Fitting an antibody Fv to an EH domain-containing protein

The surface our binder covers is a patch of helices and adjoining loops on an EH domain-containing protein from Passeriformes, the perching birds. It mixes nonpolar side chains with positively charged ones. The binder is an antibody Fv, made of a heavy chain (HC) and a light chain (LC) variable domain. Every structure and binding outcome here is computed by a predictive model, and none is measured.

Target sequence: MKDKAKYDEIFYGLAPDGGKLSGRRAKGWMVASNLPSSVLGRIWQLSDVDRDGMLDHEEFALAGHLIGAKLEGRGLPADLPPRLVPPSKRRHKGSAE

Starting design: VH: QVQLQQSGDDLVKPGASVKLSCKASGYTFTDYNMDWIKQRPGQGLEWIGRIVPANGKTYYNEIFKGKATLTVDISSSTAYIQLSSLSSEDSAVYFCARLDALFGVYEYWGQGTSVTVSS VL: DIQMTQSPASLSASVGETVTITCRTSGDSDNDIAWYQQKQGKSPQLLVYNANILADGVPSRFSGSGSVTQYTLKISSLQPEDFGNYYCQHSGDKPVTFGGGTKVEIK

The two are predicted to dock like this:
């Protein structure tokens, strides 16, 4: 993803706990984009690939990418395309949950 | 048009168990966590717990551990709460509500199910 | 755990008046505060989240403010449809907690 190092710097500046950011710790940064809250909630849901309710540094960079795309006027995908899924989060072939 | 449709009201005896349902529609069930909230007559709101439909993981308010059991059926897009060993303190309205994980709030609520425990 | 102290427990006001409801938290809440309206026999409805962001479809006479441990919901120009109960919520990490509620009665 473009600007991964920038997003990592922001991520660690938000004081993650155990390598993860909760919505509470990330929301100020996300709200600062001035995107509507419904859009930010969807970006969060798309970025939280493992559905643990928190973002690690790879998921955070994905959220930053999606915010940027939306600010440039691009739409959000209905589902996260496989190539945007962080490598460490990719599922094996077959059924997924 | 997100909807959370809860099961009908129940009158139950002390010591029994009851299982309440919350059927979700208008969104992908596994995309959002579901919380349950209790409201006793004339009282405020009390968080019971949360379930992650994608993997079935649960988180409970300590005071409801052993009282409440949260489950889901992904194929029917339905969340459940089972209340055990019912007593008069369990007489309440029980709500399901869809969690916005970024803001920690509930924009969508079920209509509530009233449970009355009577001797 | 963050405890929530909501005041007043009840109030009566005339149509057109401005009322303020206060929620004090037991610790620095970093704007993790939401406000709900609940009418008799209905489920709660989100009014305000992140302390000061108005939920979609909520009339602009509702506003939220505050910081650190003291947060307020303000209803300007009270309307007959505004009667009911109001609850603050700490919207941070688990467990979720709610204030004790404020009953608003319209004269």
């Amino acid at each position: 993803m473009k600007d991964k190092a920038k997003y990592d710097e922001i991520f660690y500046g938000l004081a993650p706990d155990g390598g993860k950011l909760s919505g509470r710790r990330a929301k100020g940064w996300m709200v600062a984009s001035n995107l509507p809250s419904s859009v930010l909630g969807r970006i969060w849901q798309l970025s939280d690939v493992d559905r643990d309710g928190m973002l690690d540094h790879e998921e955070f960079a994905l959220a930053g990418h999606l915010i940027g795309a939306k600010l440039e006027g691009r739409g959000l995908p209905a589902d996260l395309p496989p190539r945007l899924v962080p490598p460490s989060k990719r599922r094996h072939k077959g059924s997924a949950e | 048009q997100v909807q959370l449709q809860q099961s009908g009201d129940d009158l139950v005896k002390p010591g029994a168990s009851v299982k309440l349902s919350c059927k979700a529609s208008g969104y992908t069930f596994t995309d959002y966590n579901m919380d349950w909230i209790k409201q006793r007559p004339g009282q405020g709101l009390e968080w019971i717990g949360r379930i992650v439909p994608a993997n079935g993981k649960t988180y409970y308010n300590e005071i409801f551990k052993g009282k409440a059991t949260l489950t889901v059926d992904i194929s029917s897009s339905t969340a459940y709460i089972q209340l055990s060993s019912l007593s008069s303190e369990d007489s309440a309205v029980y709500f399901c509500a869809r969690l916005d994980a970024l803001f920690g709030v509930y924009e969508y609520w079920g209509q509530g199910t009233s449970v009355t425990v009577s001797s | 755990d963050i405890q929530m102290t909501q005041s007043p427990a009840s109030l009566s006001a005339s149509v057109g008046e401005t009322v303020t409801i206060t929620c004090r938290t037991s610790g620095d809440s970093d704007n993790d505060i939401a406000w709900y309206q609940q009418k008799q026999g209905k489920s709660p409805q989100l009014l305000v989240y992140n302390a000061n962001i108005l939920a979609d479809g909520v009339p602009s006479r509702f506003s939220g403010s505050g910081s650190v441990t003291q947060y307020t919901l303000k209803i300007s120009s009270l309307q007959p449809e505004d009667f009911g109960n109001y609850y603050c919520q700490h919207s941070g990490d688990k467990p979720v907690t709610f204030g004790g509620g404020t009953k608003v009665e319209i004269k």

Numbering runs sequentially along each chain and follows no antibody scheme. Binder residues carry HC or LC, and all others belong to the target.

At the start, HC Leu102 and HC Phe103 in CDR-H3 lie against the helices. HC Asp31 pairs with Arg42 and Arg51, while LC Asp32 pairs with Arg24 and Lys27. Each variant is made from, and compared with, the best design so far, which we call the baseline.

Problem. Does HC Leu102Pro tend to improve or spoil binding?

Solution. It is predicted to spoil it. The leucine rests against Gly23, Lys27, Met30, Leu40 and Trp44, a largely nonpolar set of neighbors. With proline, the binder cannot be placed reliably. Proline has less reach and restricts the backbone, and either could be the cause. We keep the starting design.

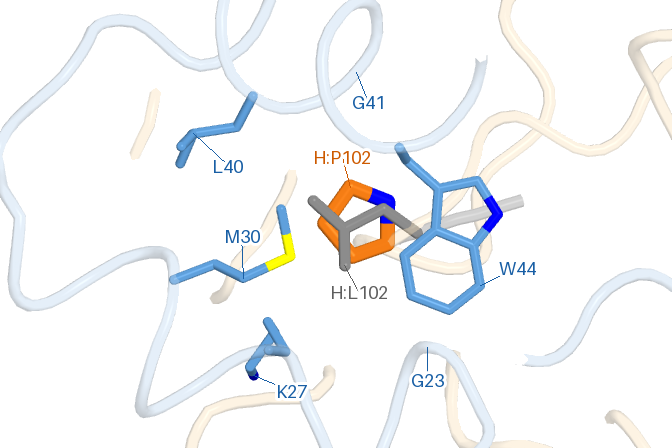
HC Leu102Pro near target Met30, Leu40 and Trp44, with the old side chain gray, the new one orange and target residues blue. Each close-up shows one of several predicted models, with close polar atoms joined by dashes; the text follows the consensus of the predictions, so the two can differ.

Problem. Is binding better after HC Asp31Pro, or not?

Solution. Not better; it is modelled as worse. This CDR-H1 aspartate forms salt bridges with Arg42 and Arg51, and both touches and hydrogen-bonds to Gln45. The variant's position on the target is uncertain, but proline has no charge to offer the arginines, which plausibly matters. The aspartate stays.

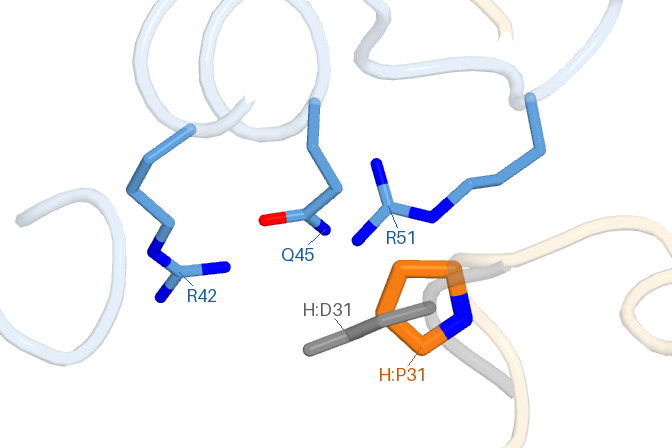
HC Asp31Pro, laid onto the earlier design's pose, beside target Arg42, Gln45 and Arg51.

Problem. How would binding shift if the binder took on HC Leu102Thr?

Solution. It is expected to weaken. The leucine's contacts around Met30, Leu40 and Trp44 give way to a complex with no dependable arrangement. Threonine is shorter and carries a hydroxyl, so it probably covers this greasy patch poorly. Proline's rigidity, then, is not the only way to lose ground here.

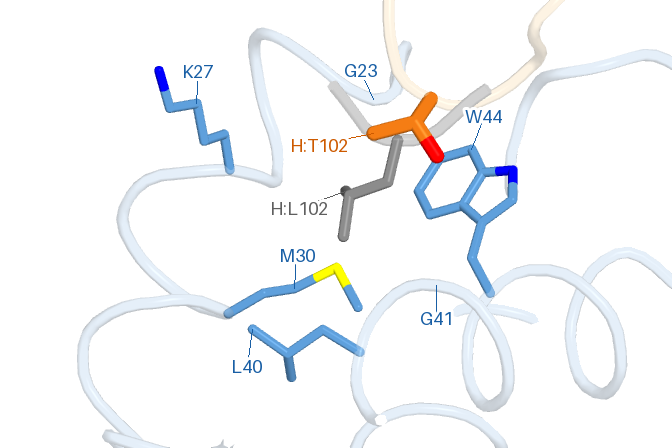
HC Leu102Thr among target Lys27, Met30, Leu40 and Trp44.

Problem. How would you describe the impact of LC Asp93Ser?

Solution. Negative, by prediction. This CDR-L3 aspartate only grazes Ser22 and Arg24, yet with serine the docking becomes unclear. Such faint contacts do not explain the result, although a longer-range attraction to Arg24 may be lost. The baseline is unchanged.

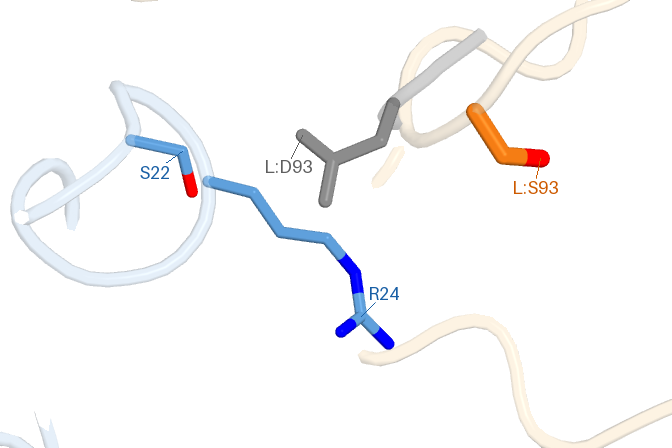
LC Asp93Ser beside target Ser22 and Arg24.

Problem. If LC Asp30Gly were the only difference from the baseline, would binding remain the same?

Solution. No, predicted binding increases. The aspartate, in CDR-L1, hardly reaches Lys27, and the glycine makes no lasting contact, so direct contacts do not account for the gain. Perhaps glycine lets the loop settle more comfortably. This variant becomes the baseline.

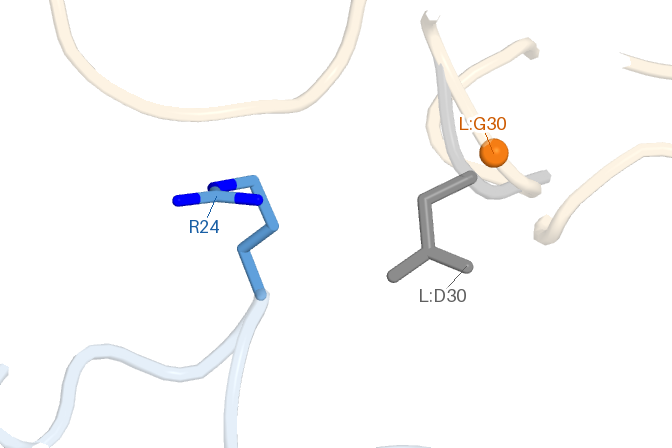
LC Asp30Gly with target Arg24.

Problem. Does LC Gly92Gln reduce how well the binder holds on?

Solution. Yes, the modelled hold is reduced. The glycine in CDR-L3 just brushes Arg24, whereas glutamine lies against it. Meanwhile the neighboring LC Asp93 loses the salt bridge that it makes with Arg24 in the current baseline. The added packing seems a poor trade for a charge pair, and we keep the glycine.

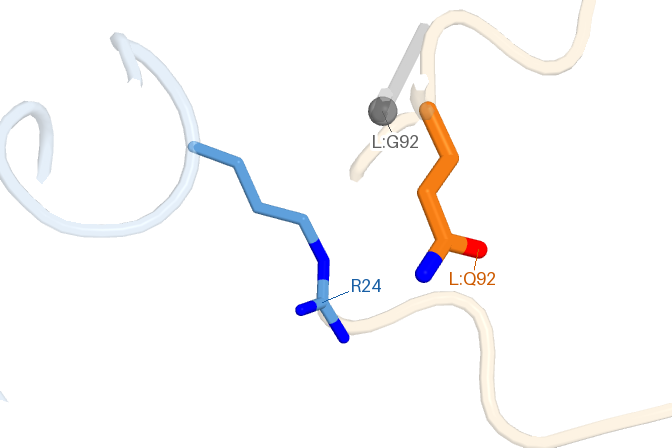
LC Gly92Gln next to target Arg24.

Problem. Would you expect HC Leu102Lys to improve binding or spoil it?

Solution. It spoils predicted binding badly. Where leucine nestles against Met30, Leu40 and Trp44, the lysine variant finds no convincing fit. Burying a charge among nonpolar groups is costly, and nearby Lys27 may repel it as well.

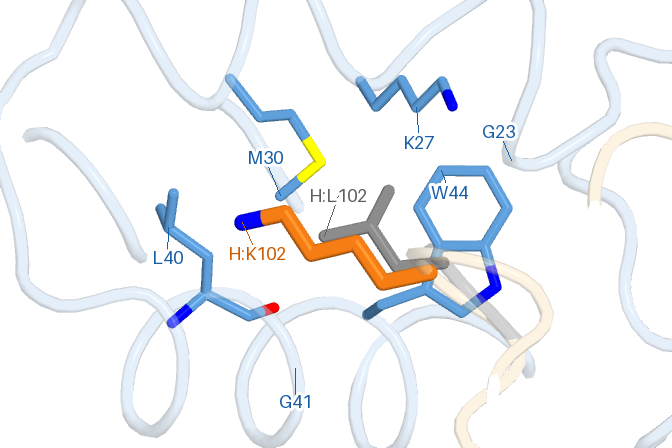
HC Leu102Lys, superimposed on the earlier design's pose, with target Lys27, Met30, Leu40 and Trp44.

Problem. Is binding better after HC Leu102Arg?

Solution. No, it is computed to be far worse. Again no trustworthy arrangement replaces the leucine's packing. Arginine, like lysine, is long and positive, and both fare worse than threonine did, which suggests that this site tolerates such side chains especially poorly. Leucine remains in the baseline.

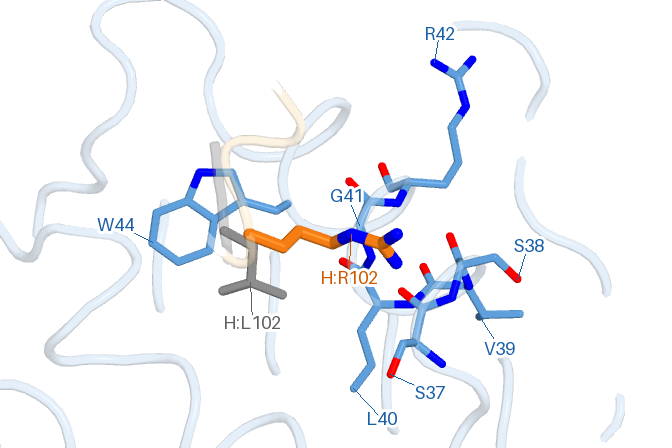
HC Leu102Arg, laid onto the earlier design's pose, near target Ser37, Leu40, Arg42 and Trp44.

Problem. How would binding shift with HC Phe103Trp?

Solution. It is predicted to strengthen greatly. Phenylalanine touches Lys27, Val31 and Ser37, and the larger tryptophan keeps these partners while also reaching Leu40. Elsewhere, HC Thr30 gains a hydrogen bond to Arg51, HC Asn33 gains one to the backbone of Asp52, and HC Val52 comes against Asp52, although HC Leu102 loses touch with Gly23.

The broader ring may both cover more nonpolar surface and reseat the heavy chain against the target's loop. We carry this mutation forward.

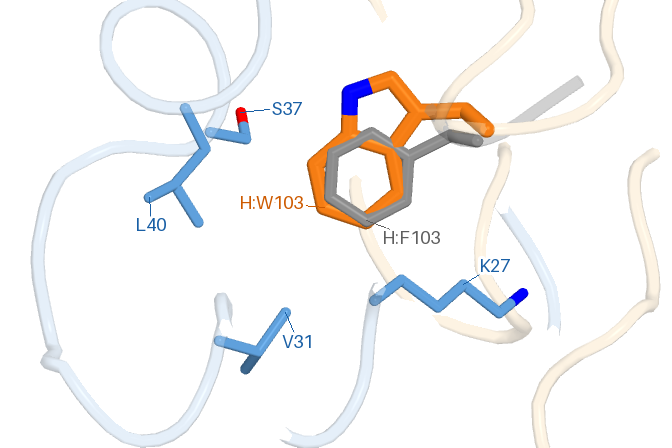
HC Phe103Trp with target Lys27, Val31, Ser37 and Leu40.

Problem. What impact does HC Val52Ile have on binding?

Solution. A negligible one, as modelled. Valine and isoleucine at this CDR-H2 position both lean on Asp52. The extra carbon finds no new partner, and the baseline keeps valine.

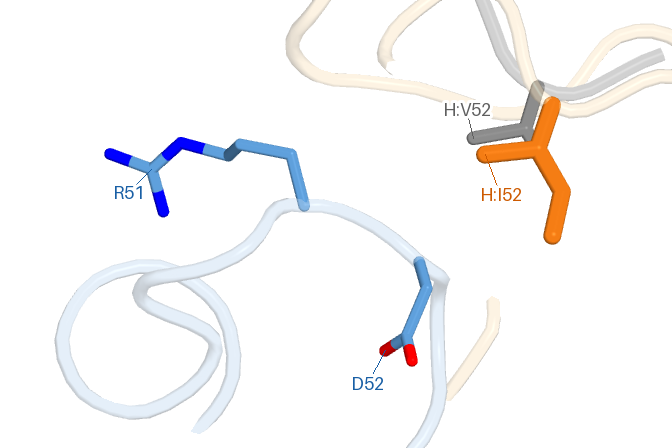
HC Val52Ile beside target Arg51 and Asp52.

Problem. With HC Asn33Leu as the only change, does binding stay the same?

Solution. No, it is expected to increase. The CDR-H1 asparagine hydrogen-bonds to the backbone of Asp52. Leucine gives up that bond and instead fits against Asp52 and Gly53. Glycine leaves its backbone exposed, and covering it may be worth more than a hydrogen bond that water could also supply. This mutation joins the baseline.

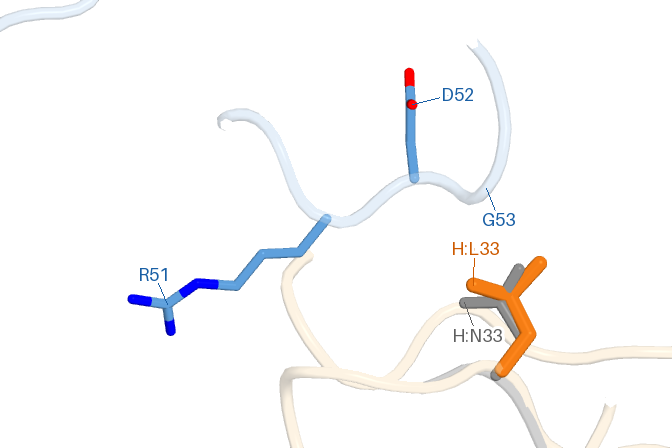
HC Asn33Leu with target Arg51, Asp52 and Gly53.

Problem. May I ask whether LC Val96Ile loosens the binder's hold?

Solution. No, the predicted hold is about the same. Neither side chain at this CDR-L3 position makes persistent contact with the target, so a conservative swap presumably has little to act on. Valine stays.

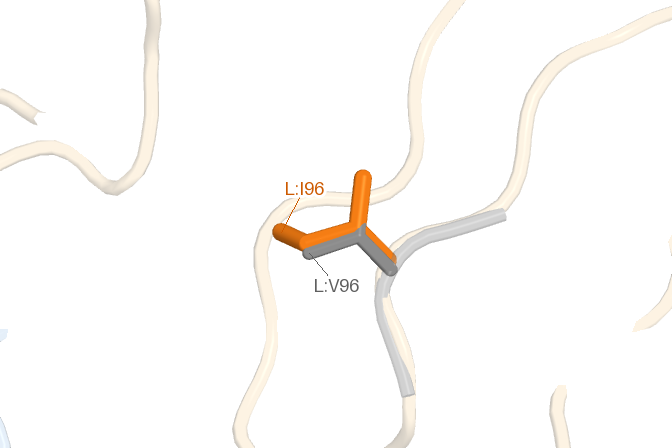
LC Val96Ile, with no target residue close enough to be drawn.

Problem. Does LC Asp93Lys tend to help binding or harm it?

Solution. It tends to harm it in the prediction. In the present baseline, the aspartate hydrogen-bonds to Ser22, rests against Arg24 and forms salt bridges with Arg24 and Arg25. Lysine keeps none of these contacts, and the arginines probably repel it. HC Leu102 regains its contact with Gly23, apparently too little to compensate, so we retain the aspartate.

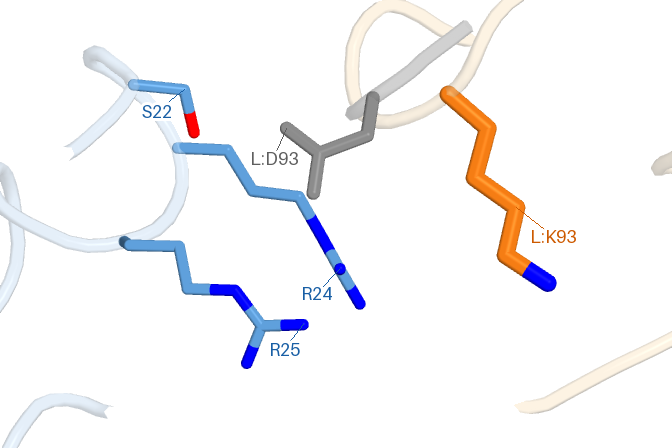
LC Asp93Lys near target Ser22, Arg24 and Arg25.

Problem. On the present baseline, is binding better after HC Leu102Pro, or not?

Solution. It is predicted to be far worse, and this time there is a pose to inspect. Proline keeps Met30 and Trp44 and picks up Gly23, but loses the leucine's contacts with Lys27 and Leu40. HC Ala101 also parts from Gly53, while LC Asn50 gains packing against Lys27. The compact ring seems unable to span the patch as leucine does, even with the adopted mutations in place.

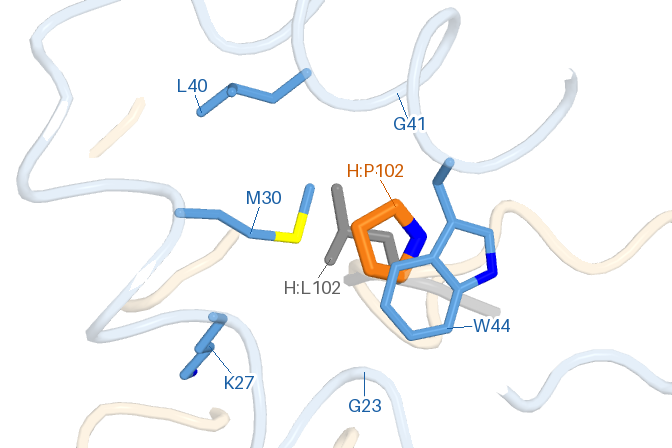
HC Leu102Pro among target Gly23, Lys27, Met30, Leu40 and Trp44.

Problem. How would binding shift if the binder took on HC Leu102Ser?

Solution. It is expected to weaken sharply. Leucine spans Lys27, Met30, Leu40 and Trp44, whereas the serine variant has no well-defined placement. Small and polar, serine probably leaves this surface uncovered. The baseline stands.

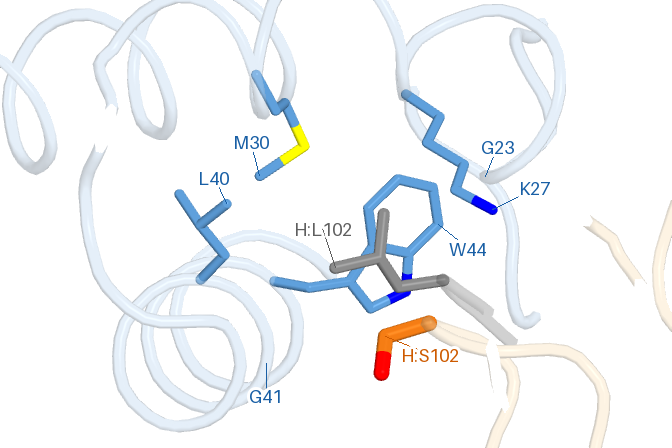
HC Leu102Ser with target Lys27, Met30, Leu40 and Trp44.

The best design overall combines LC Asp30Gly, HC Phe103Trp and HC Asn33Leu. Its predicted binding is far better than that of the starting design, and its interface is modelled with confidence.

Final design: VH: QVQLQQSGDDLVKPGASVKLSCKASGYTFTDYLMDWIKQRPGQGLEWIGRIVPANGKTYYNEIFKGKATLTVDISSSTAYIQLSSLSSEDSAVYFCARLDALWGVYEYWGQGTSVTVSS VL: DIQMTQSPASLSASVGETVTITCRTSGDSGNDIAWYQQKQGKSPQLLVYNANILADGVPSRFSGSGSVTQYTLKISSLQPEDFGNYYCQHSGDKPVTFGGGTKVEIK

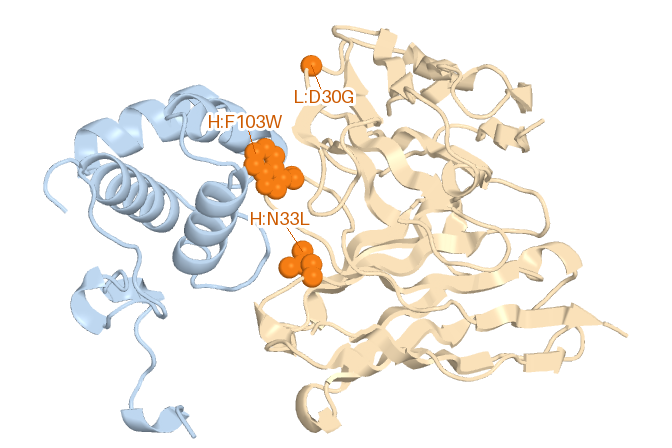
The whole final complex, with the target pale blue, the binder pale orange and the side chains that differ from the start as orange spheres.

So what does this target want from a binder? At the center, the predictions favor nonpolar side chains with enough reach: leucine at HC 102 against Met30, Leu40 and Trp44, and tryptophan over phenylalanine at HC 103, across Val31, Ser37 and Leu40. They also prefer leucine to asparagine at HC 33, against the loop at Asp52 and Gly53.

Around that center, they favor acidic partners for the target's positive charges. In the final model HC Asp31 meets Arg51, and LC Asp93 meets Arg24 and Arg25. LC Asp32 pairs with Arg24 and Lys27, LC Tyr49 hydrogen-bonds to Ser37, and LC Asn31 and LC Asn50 hydrogen-bond to Lys27, though no variant tests these positions. Not every acid is useful, since glycine does better than aspartate at LC 30.

The predictions argue against proline, small polar residues or positive charges at HC 102, against giving up the aspartates at HC 31 and LC 93, and against glutamine in place of glycine at LC 92. Enlarging valine to isoleucine at HC 52 or LC 96 is expected to change little.